Interviewer: The target is a bacterial pyridoxamine 5'-phosphate oxidase family protein.

Target sequence: MLSEAVKNLLNEQLWYIATFSDEPNAVPVGFKMVSDDEKLIVGDVFMETTAKNIQATGKAAVSVCNPATSEGYQIKGSAEYLSEGPVVDMLKKVAAEKFGGALAAKGAVVITPEKVIVTTPGPDNKKEL

Starting minibinder sequence: SDELLEEFFEEEGGVTPEQKRSVRELFDEVMIVISGQDGAPKELSPELKEAIKELLREHLRKQ

Computed backbone of the complex, before any changes:
């Protein structure tokens, strides 16, 4: 469901994740990747509110934008929090390789994209892909 | 913060401009991961600061 342009931007740029339970929450996430089956994966190092919101509502959105070009997307979907399993094991290996002993993964957020909305200014703005 | 990275460069000495850029990129990645985690500590503990510095040292050794 994700075009190459969307995946390239997700791989190149910082993501901002929006979650909610009783109020909205938005934070940047730097420990992130796109899986081969097009899930958005975020590693939990020190998550608190983001994880609690996802456990409460099962929903998230990711905003990604190239500030140099204004190319951007909003990706909305279902989300789950995992404290164990193959995704968490993989994130622990990635954290060890990238961060040594400085940062460790204790869990994962896995977002299944359901809508991809163009945020780029211009004729395609608000278009659902 | 920039203070931790400046401390690192003072301690290591002899870091080339290309190495500084590479180390800065890794440092910024680490700091973004920390800052975006909404349960992150208000201040970096001495242990976490030293772990980050050691990560940066290992990065330089690979350069």
């Amino acid at each position: 469901m994700l075009s190459e342009a969307v995946k390239n931007l997700l791989n190149e740029q910082l993501w901002y994740i929006a979650t909610f339970s009783d109020e909205p929450n938005a934070v940047p996430v730097g420990f992130k990747m796109v899986s081969d089956d097009e899930k958005l994966i975020v590693g939990d190092v020190f998550m608190e509110t983001t994880a609690k919101n996802i456990q409460a509502t099962g929903k998230a959105a990711v905003s990604v934008c190239n500030p140099a070009t204004s190319e951007g997307y909003q990706i909305k979907g279902s989300a789950e929090y995992l404290s164990e399993g193959p995704v968490v094991d993989m994130l622990k290996k990635v954290a060890a390789e990238k961060f040594g002993g400085a940062l460790a993964a204790k869990g994962a957020v896995v977002i299944t994209p359901e809508k991809v909305i163009v945020t780029t200014p211009g004729p395609d703005n608000k278009k659902e892909l | 913060s920039d203070e931790l990275l400046e401390e690192f460069f003072e301690e290591e000495g002899g870091v080339t401009p290309e190495q500084k850029r590479s180390v800065r990129e890794l440092f910024d990645e680490v700091m973004i991961v920390i800052s975006g985690q909404d349960g992150a500590p208000k201040e970096l503990s001495p242990e976490l600061k030293e772990a980050i510095k050691e990560l940066l040292r290992e990065h330089l050794r690979k350069q």

Designer: Every structure and outcome here is a computed prediction, and none comes from a laboratory measurement.

Interviewer: What does E29D+S35A do to the binder?

Designer: The mutant ranks better and becomes the parent sequence. In the binder's second helix, E29 forms a salt bridge with target K98 and rests against F99. The shorter D29 loses that bridge and only grazes F99. In the following loop, S35 has no steady partner, whereas A35 brushes target P28. Nearby, binder Q37 gains contact with target M47, and binder D38 shifts its hydrogen bonding from target T50 toward T49. The loop may sit better, but neither substitution can be credited alone.

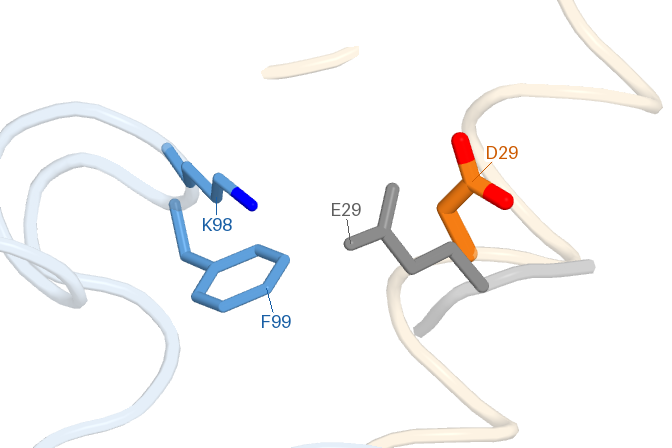
E29D beside target K98 and F99, with the old side chain gray, the new one orange and the target's residues blue. These views use one predicted model apiece and draw its polar contacts as dashes; the text goes by what most predictions agree on, which may be fewer bonds.

Interviewer: And I32N+I34Y+D38W?

Designer: This ranks far worse, with no reliable bound arrangement. In the parent sequence, I32 lies against target L14 and G30, I34 meets V45, F46 and L103, and D38 hydrogen-bonds to target T49 and the E48 backbone. The mutant makes a nonpolar contact polar, enlarges another and replaces a small hydrogen-bond acceptor with a bulky ring. Any of these could be responsible.

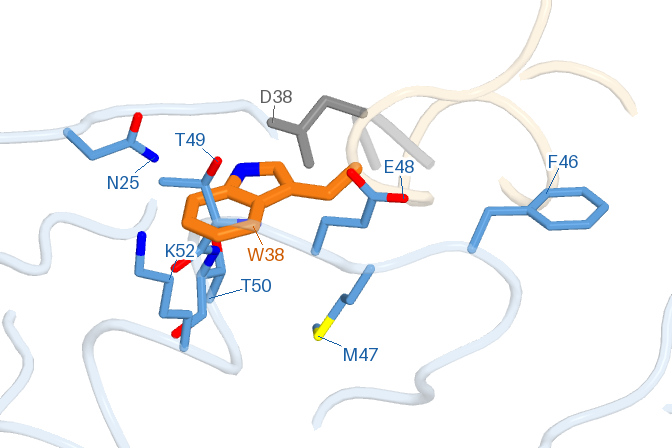
D38W, overlaid on the parent's pose, near target F46, M47, E48, T49 and T50.

Interviewer: How does I34V+L55Q fare?

Designer: It is expected to be a much weaker binder, and its placement is uncertain. V34 offers less surface to target V45, F46 and L103 than isoleucine does. L55, in the binder's third helix, covers target F99, and polar glutamine is probably a poorer partner for that aromatic ring.

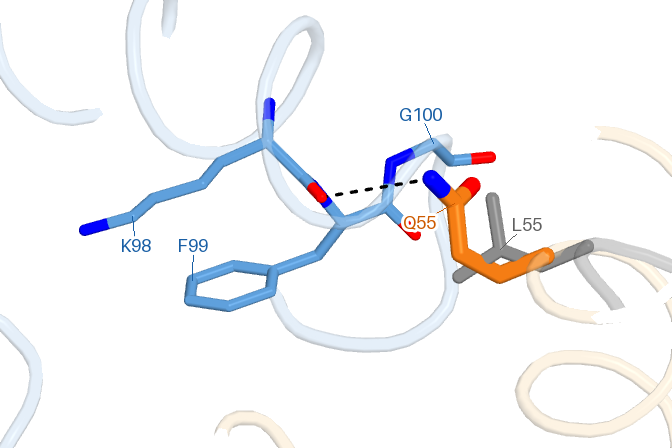
L55Q with target K98, F99 and G100.

Interviewer: What about I34V+A35V?

Designer: That ranks lower. V34 still reaches target F46 and L103 but loses V45, and V35 gives up alanine's light touch on target P28. Either loss could matter, and a branched side chain may also suit the start of the loop less well.

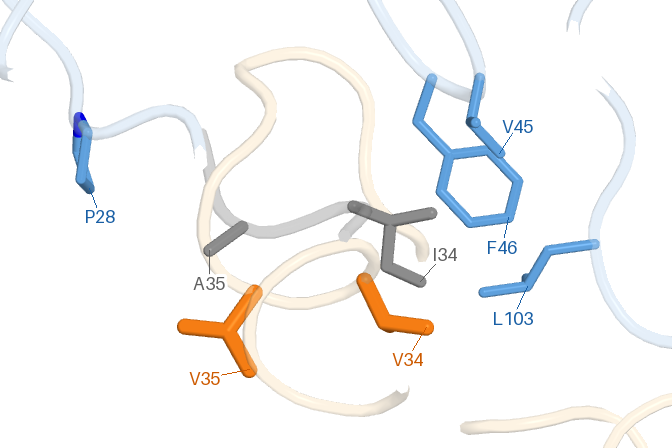
I34V+A35V with target P28, V45, F46 and L103.

Interviewer: What happens with I32L+L48Q+I52L?

Designer: The combination is expected to help, and all three substitutions enter the parent sequence. L32 trades isoleucine's firmer contact with target L14 and G30 for a light touch on those and F31. In the third helix, position 48 stays peripheral, skimming target F46 and A102 instead of A102 and L103. L52 settles against target A102, which I52 only grazes. That closer fit is a plausible contributor, though it is not isolated.

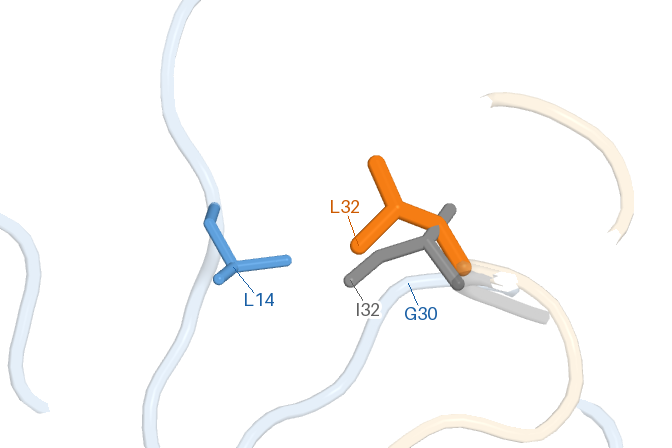
I32L beside target L14 and G30.

Interviewer: And V33W+A51L?

Designer: This mutant ranks higher and takes over as the parent sequence. V33, in the second helix, contacts target F31, F99 and L103. Tryptophan gives up L103 but spreads across G30, F31, V94, K98 and F99, a largely nonpolar surface that should suit a broad ring. Position 51 touches target A102 both before and after. Binder D29 also forms a salt bridge with target K98, and binder I34 reaches F99. The contacts point toward W33, although L51 may share the credit.

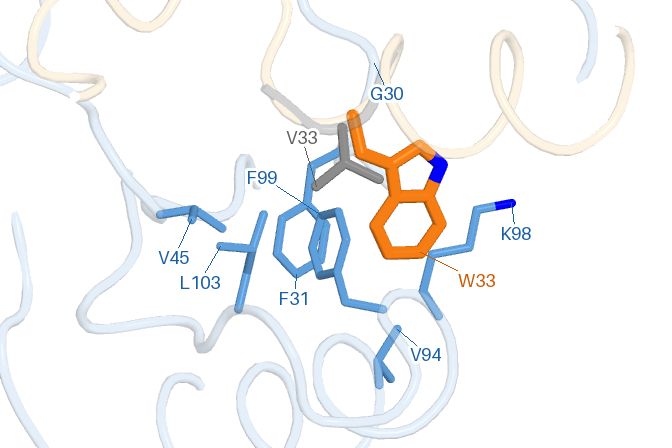
V33W among target G30, F31, V45, V94, K98, F99 and L103.

Interviewer: What comes of A35F+G36A in the loop?

Designer: It is expected to hurt considerably. A35 now rests on target P28, but F35 finds no steady partner. A36 presses against target P28 and V29, where glycine only brushes V27 and P28. Binder W33 and D38 gain some contacts, while I34 loses target V45 and Q37 loses its side-chain contact with M47. I infer that the added bulk shifts the loop out of its preferred seat.

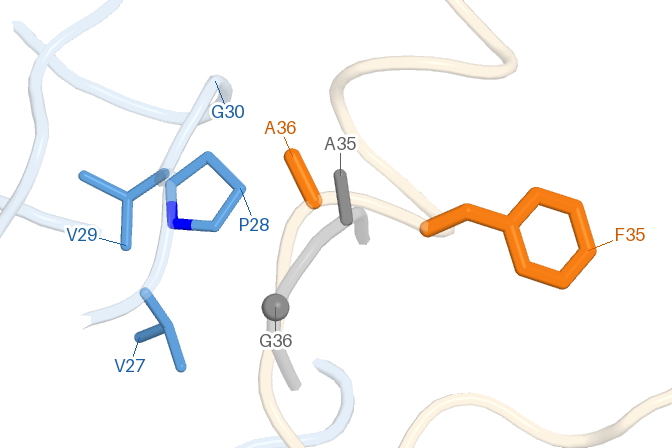
A35F+G36A with target V27, P28, V29 and G30.

Interviewer: How about D29G+D38E?

Designer: The mutant ranks far lower, without a dependable pose. Glycine removes the carboxylate that pairs with target K98 and tends to destabilize a helix. Glutamate keeps the charge at 38 but carries it farther out, which may disturb the hydrogen bonds to target E48 and T49.

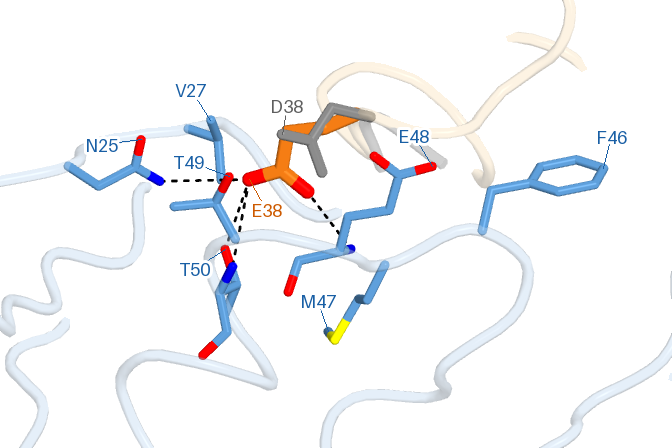
D38E near target F46, M47, E48, T49 and T50.

Interviewer: And I34W+G36L?

Designer: A much weaker binder is expected, and the prediction settles on no clear complex. I34 fits among target V45, F46, F99 and L103, while G36 passes close to V27 and P28. Both substitutions add considerable volume, so crowding is a reasonable guess.

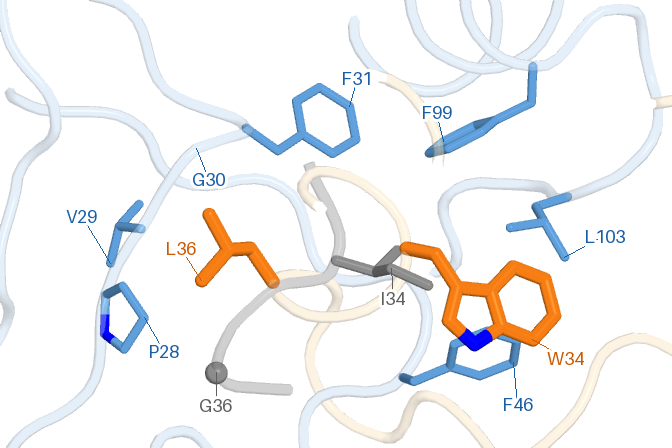
I34W+G36L, overlaid on the parent's pose, with target P28, V29, F46, F99 and L103.

Interviewer: What does G36N+A40N give?

Designer: It ranks much worse, again with an uncertain pose. A40 lays its methyl group against target F46, and asparagine puts a polar amide there. Position 36 also gains a side chain next to target V27 and P28. Every replacement of G36 so far accompanies a large drop, suggesting limited room, though each has a companion substitution.

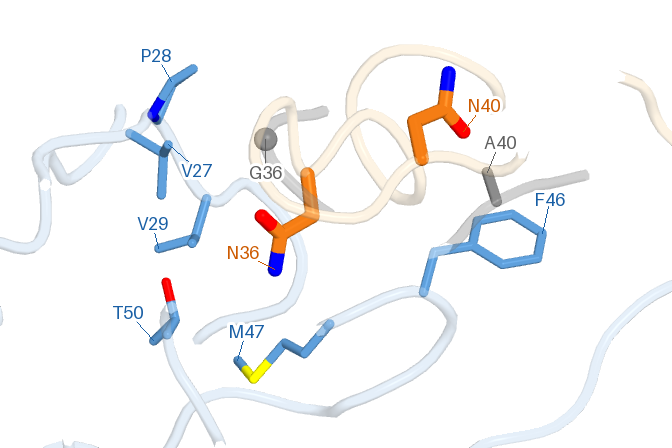
G36N+A40N near target V27, P28, V29, F46, M47 and T50.

Interviewer: What about I34W+P41Y?

Designer: This pair is expected to hurt badly, and no convincing complex emerges. Binder I34 and P41 both lie against target F46. Large aromatic replacements may not fit around that ring, and losing proline also removes a restraint on the loop's shape.

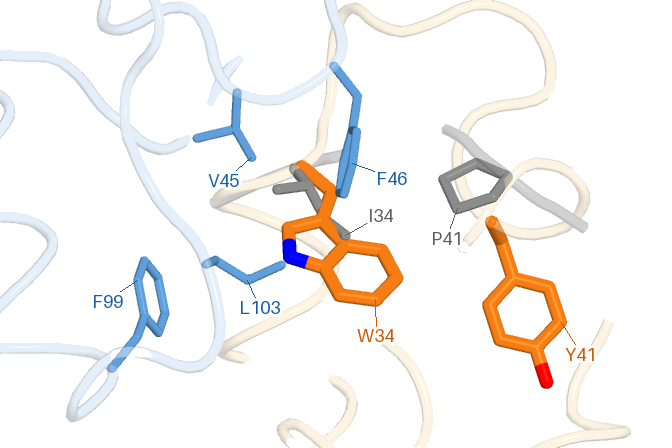
I34W+P41Y with target V45, F46, F99 and L103.

Interviewer: And L32F+D38N?

Designer: It ranks far below the parent sequence and cannot be placed with confidence. Phenylalanine enlarges the side chain facing target L14. Asparagine is about the size of aspartate, but swaps an accepting oxygen for a donating group. That could weaken the bonds to the backbone of target E48 and T49, even as it removes the like-charge pairing with E48.

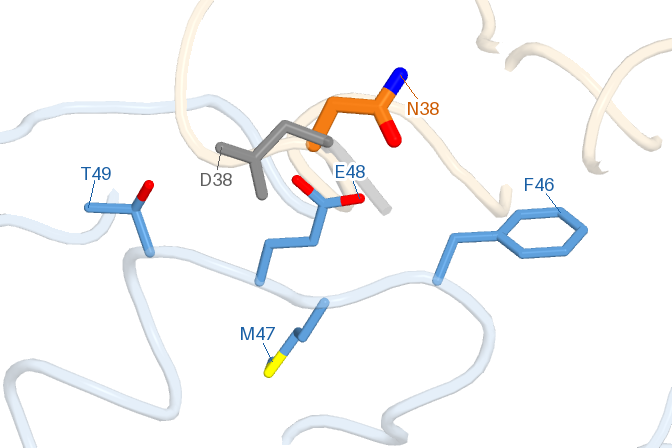
D38N beside target F46, M47, E48 and T49.

Interviewer: How does D38F+Q48M do?

Designer: It is expected to be a far weaker binder, with no trustworthy pose. Phenylalanine's side chain cannot make aspartate's hydrogen bonds to target E48 and T49. Binder Q48 only skims target A102 and L103, so I suspect position 38 more, without being able to separate them.

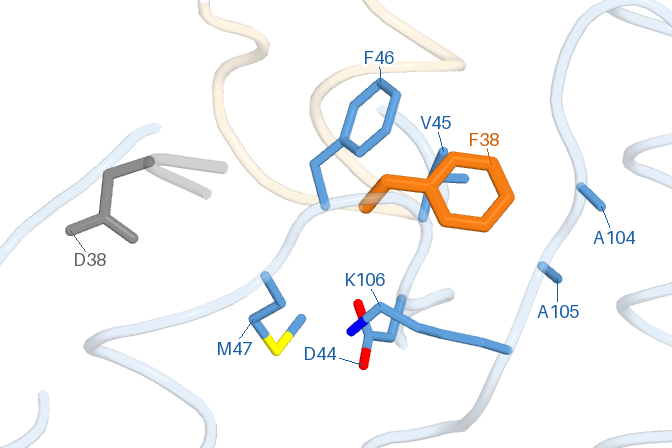
D38F, overlaid on the parent's pose, near target D44, V45, F46, M47 and K106.

Interviewer: What about L32I+L51I?

Designer: The ranking is about the same, so the parent sequence stays. Either isomer at 32 contacts target L14. I51 keeps target A102 and adds G100 and G101, and binder L55 also reaches G100, but I34 loses target F99. Both positions seem to accept a similar aliphatic side chain.

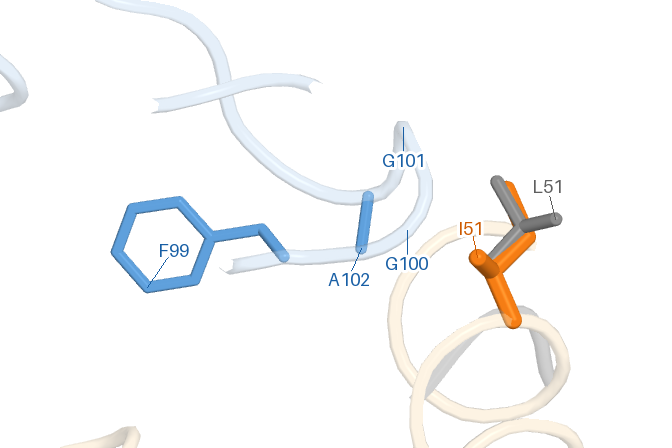
L51I with target F99, G100, G101 and A102.

Interviewer: And D29E+I34W+L51V?

Designer: That ranks far worse. E29 preserves the salt bridge to target K98, and V51 still touches A102. The clearest change is at 34, where tryptophan retains only target F46 and loses V45, F99 and L103. New contacts from binder W33 to the target G30 backbone and from Q37 to V45 evidently do not compensate. With the other I34W mutants, this suggests that the ring fits poorly here.

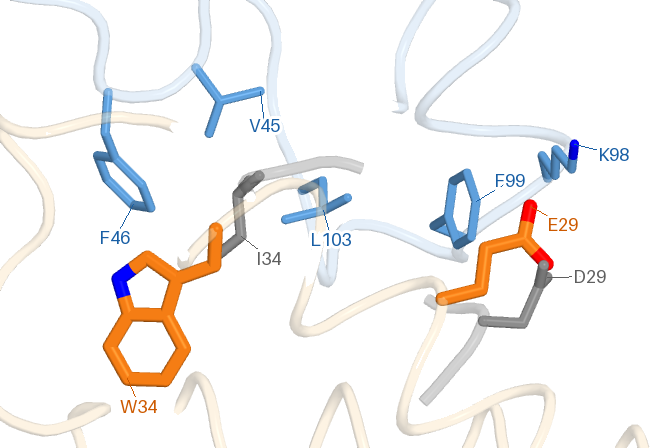
D29E+I34W with target V45, F46, K98, F99 and L103.

Interviewer: What does D29E+W33E+D38Y do?

Designer: It is expected to hurt severely, leaving the binding arrangement unresolved. E29 can still pair with target K98 in principle. However, E33 puts a charge where tryptophan covers target F31, V94 and F99, and Y38 removes the carboxylate bonded to E48 and T49. Both are plausible causes.

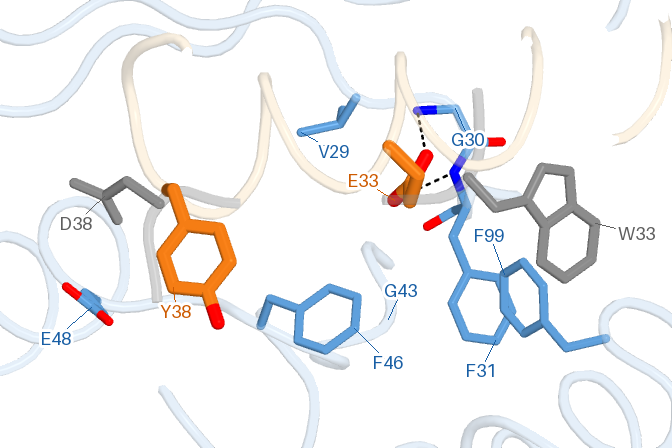
W33E+D38Y near target G30, F31, F46, E48 and F99.

Interviewer: How about L32S+D38E?

Designer: This mutant ranks worse. Serine loses leucine's contact with target L14 and only brushes G30. E38 stays engaged, hydrogen-bonding to the backbone of target F46, E48 and T50 and to the T50 side chain, but it now leans on T49 without bonding to it. Binder Q48 also moves against target A102. Glutamate can therefore be accommodated, which suggests that D29G contributes to the earlier loss of a clear pose. Here, either substitution could account for the decline.

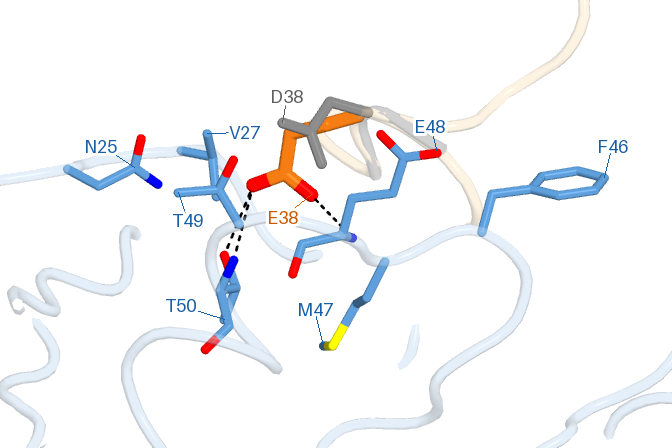
D38E among target N25, V27, F46, M47, E48, T49 and T50.

Interviewer: And I34V+L44F?

Designer: It ranks about level with the parent sequence, which is retained. V34 keeps target V45, F46 and F99 but loses L103. In the binder's loop, L44 only grazes target F46 and L103, whereas F44 sits against both. The ring may make up for the smaller valine. Alternatively, valine may cost little, and the companion substitutions may explain the earlier I34V results.

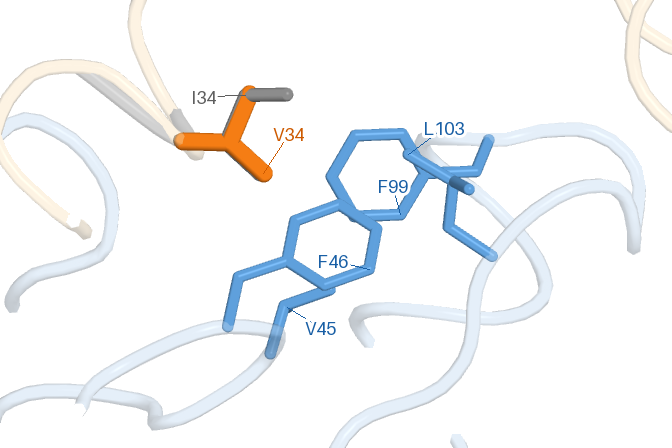
I34V with target V45, F46, F99 and L103.

Interviewer: What happens with Q37D+L44V+L52M?

Designer: It is expected to be a much weaker binder, with no well-defined pose. Q37 hydrogen-bonds to the backbone of target G43, V45, F46 and M47. Aspartate is shorter and its side chain cannot donate hydrogen bonds, so it probably cannot reproduce that network. V44 shrinks a marginal contact with target F46 and L103, and M52 alters the contact with A102, so they may contribute too.

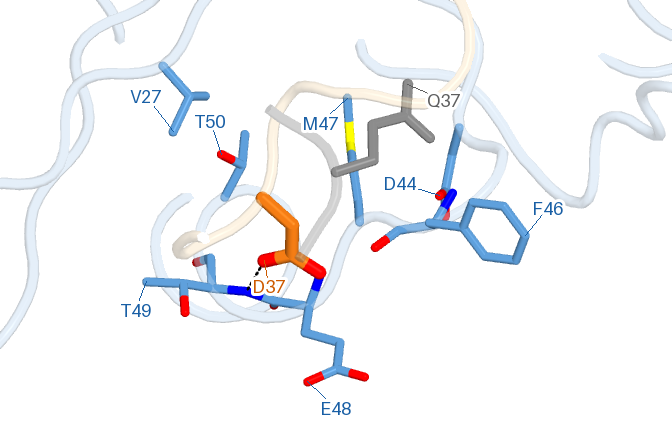
Q37D near target V27, D44, F46, M47, E48, T49 and T50.

Interviewer: Which design comes out best overall?

Designer: The one carrying E29D+I32L+V33W+S35A+L48Q+A51L+I52L. It ranks far better than the start, and its interface is predicted with confidence.

Final sequence: SDELLEEFFEEEGGVTPEQKRSVRELFDDVMLWIAGQDGAPKELSPEQKELLKELLREHLRKQ

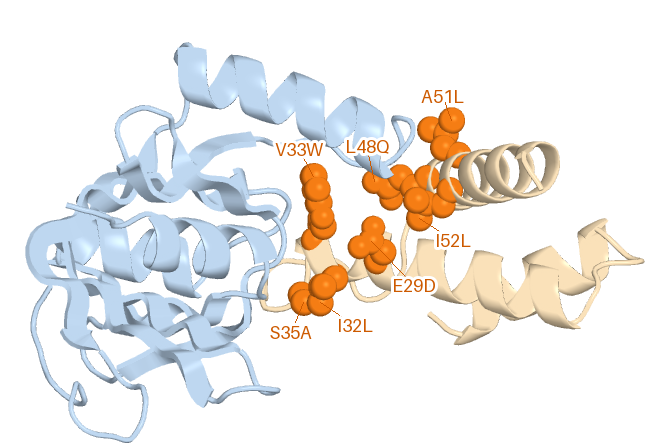
The final complex, with the target pale blue, the binder pale orange and the side chains that differ from the start as orange spheres.

Interviewer: What does this target want from a binder?

Designer: The predictions favor nonpolar helical surfaces beside a compact, hydrogen-bonding loop. On the binder's second helix, that means a broad aromatic at 33 over target F31, V94 and F99, and a medium aliphatic at 34 against V45, F46, F99 and L103. Binder V30 and L55 also cover target F99. Leucine or isoleucine suits position 32 beside target L14, an acid at 29 can pair with K98, and aliphatic residues at 51 and 52 meet A102.

In the loop, they favor small residues at 35 and 36 near target P28, glutamine at 37 for the backbone of target G43 and V45 through M47, and aspartate at 38 for E48 and T49. Binder G39 hydrogen-bonds to the backbone of target F46, while A40 and P41 lie against that residue.

The choices to avoid are tryptophan at 34, bulk at 35, 36 or 38, loss of the Q37 or D38 hydrogen bonds, and polar residues at 32, 33, 40 or 55. Because every mutant combines substitutions, these preferences remain inferences from the predicted patterns.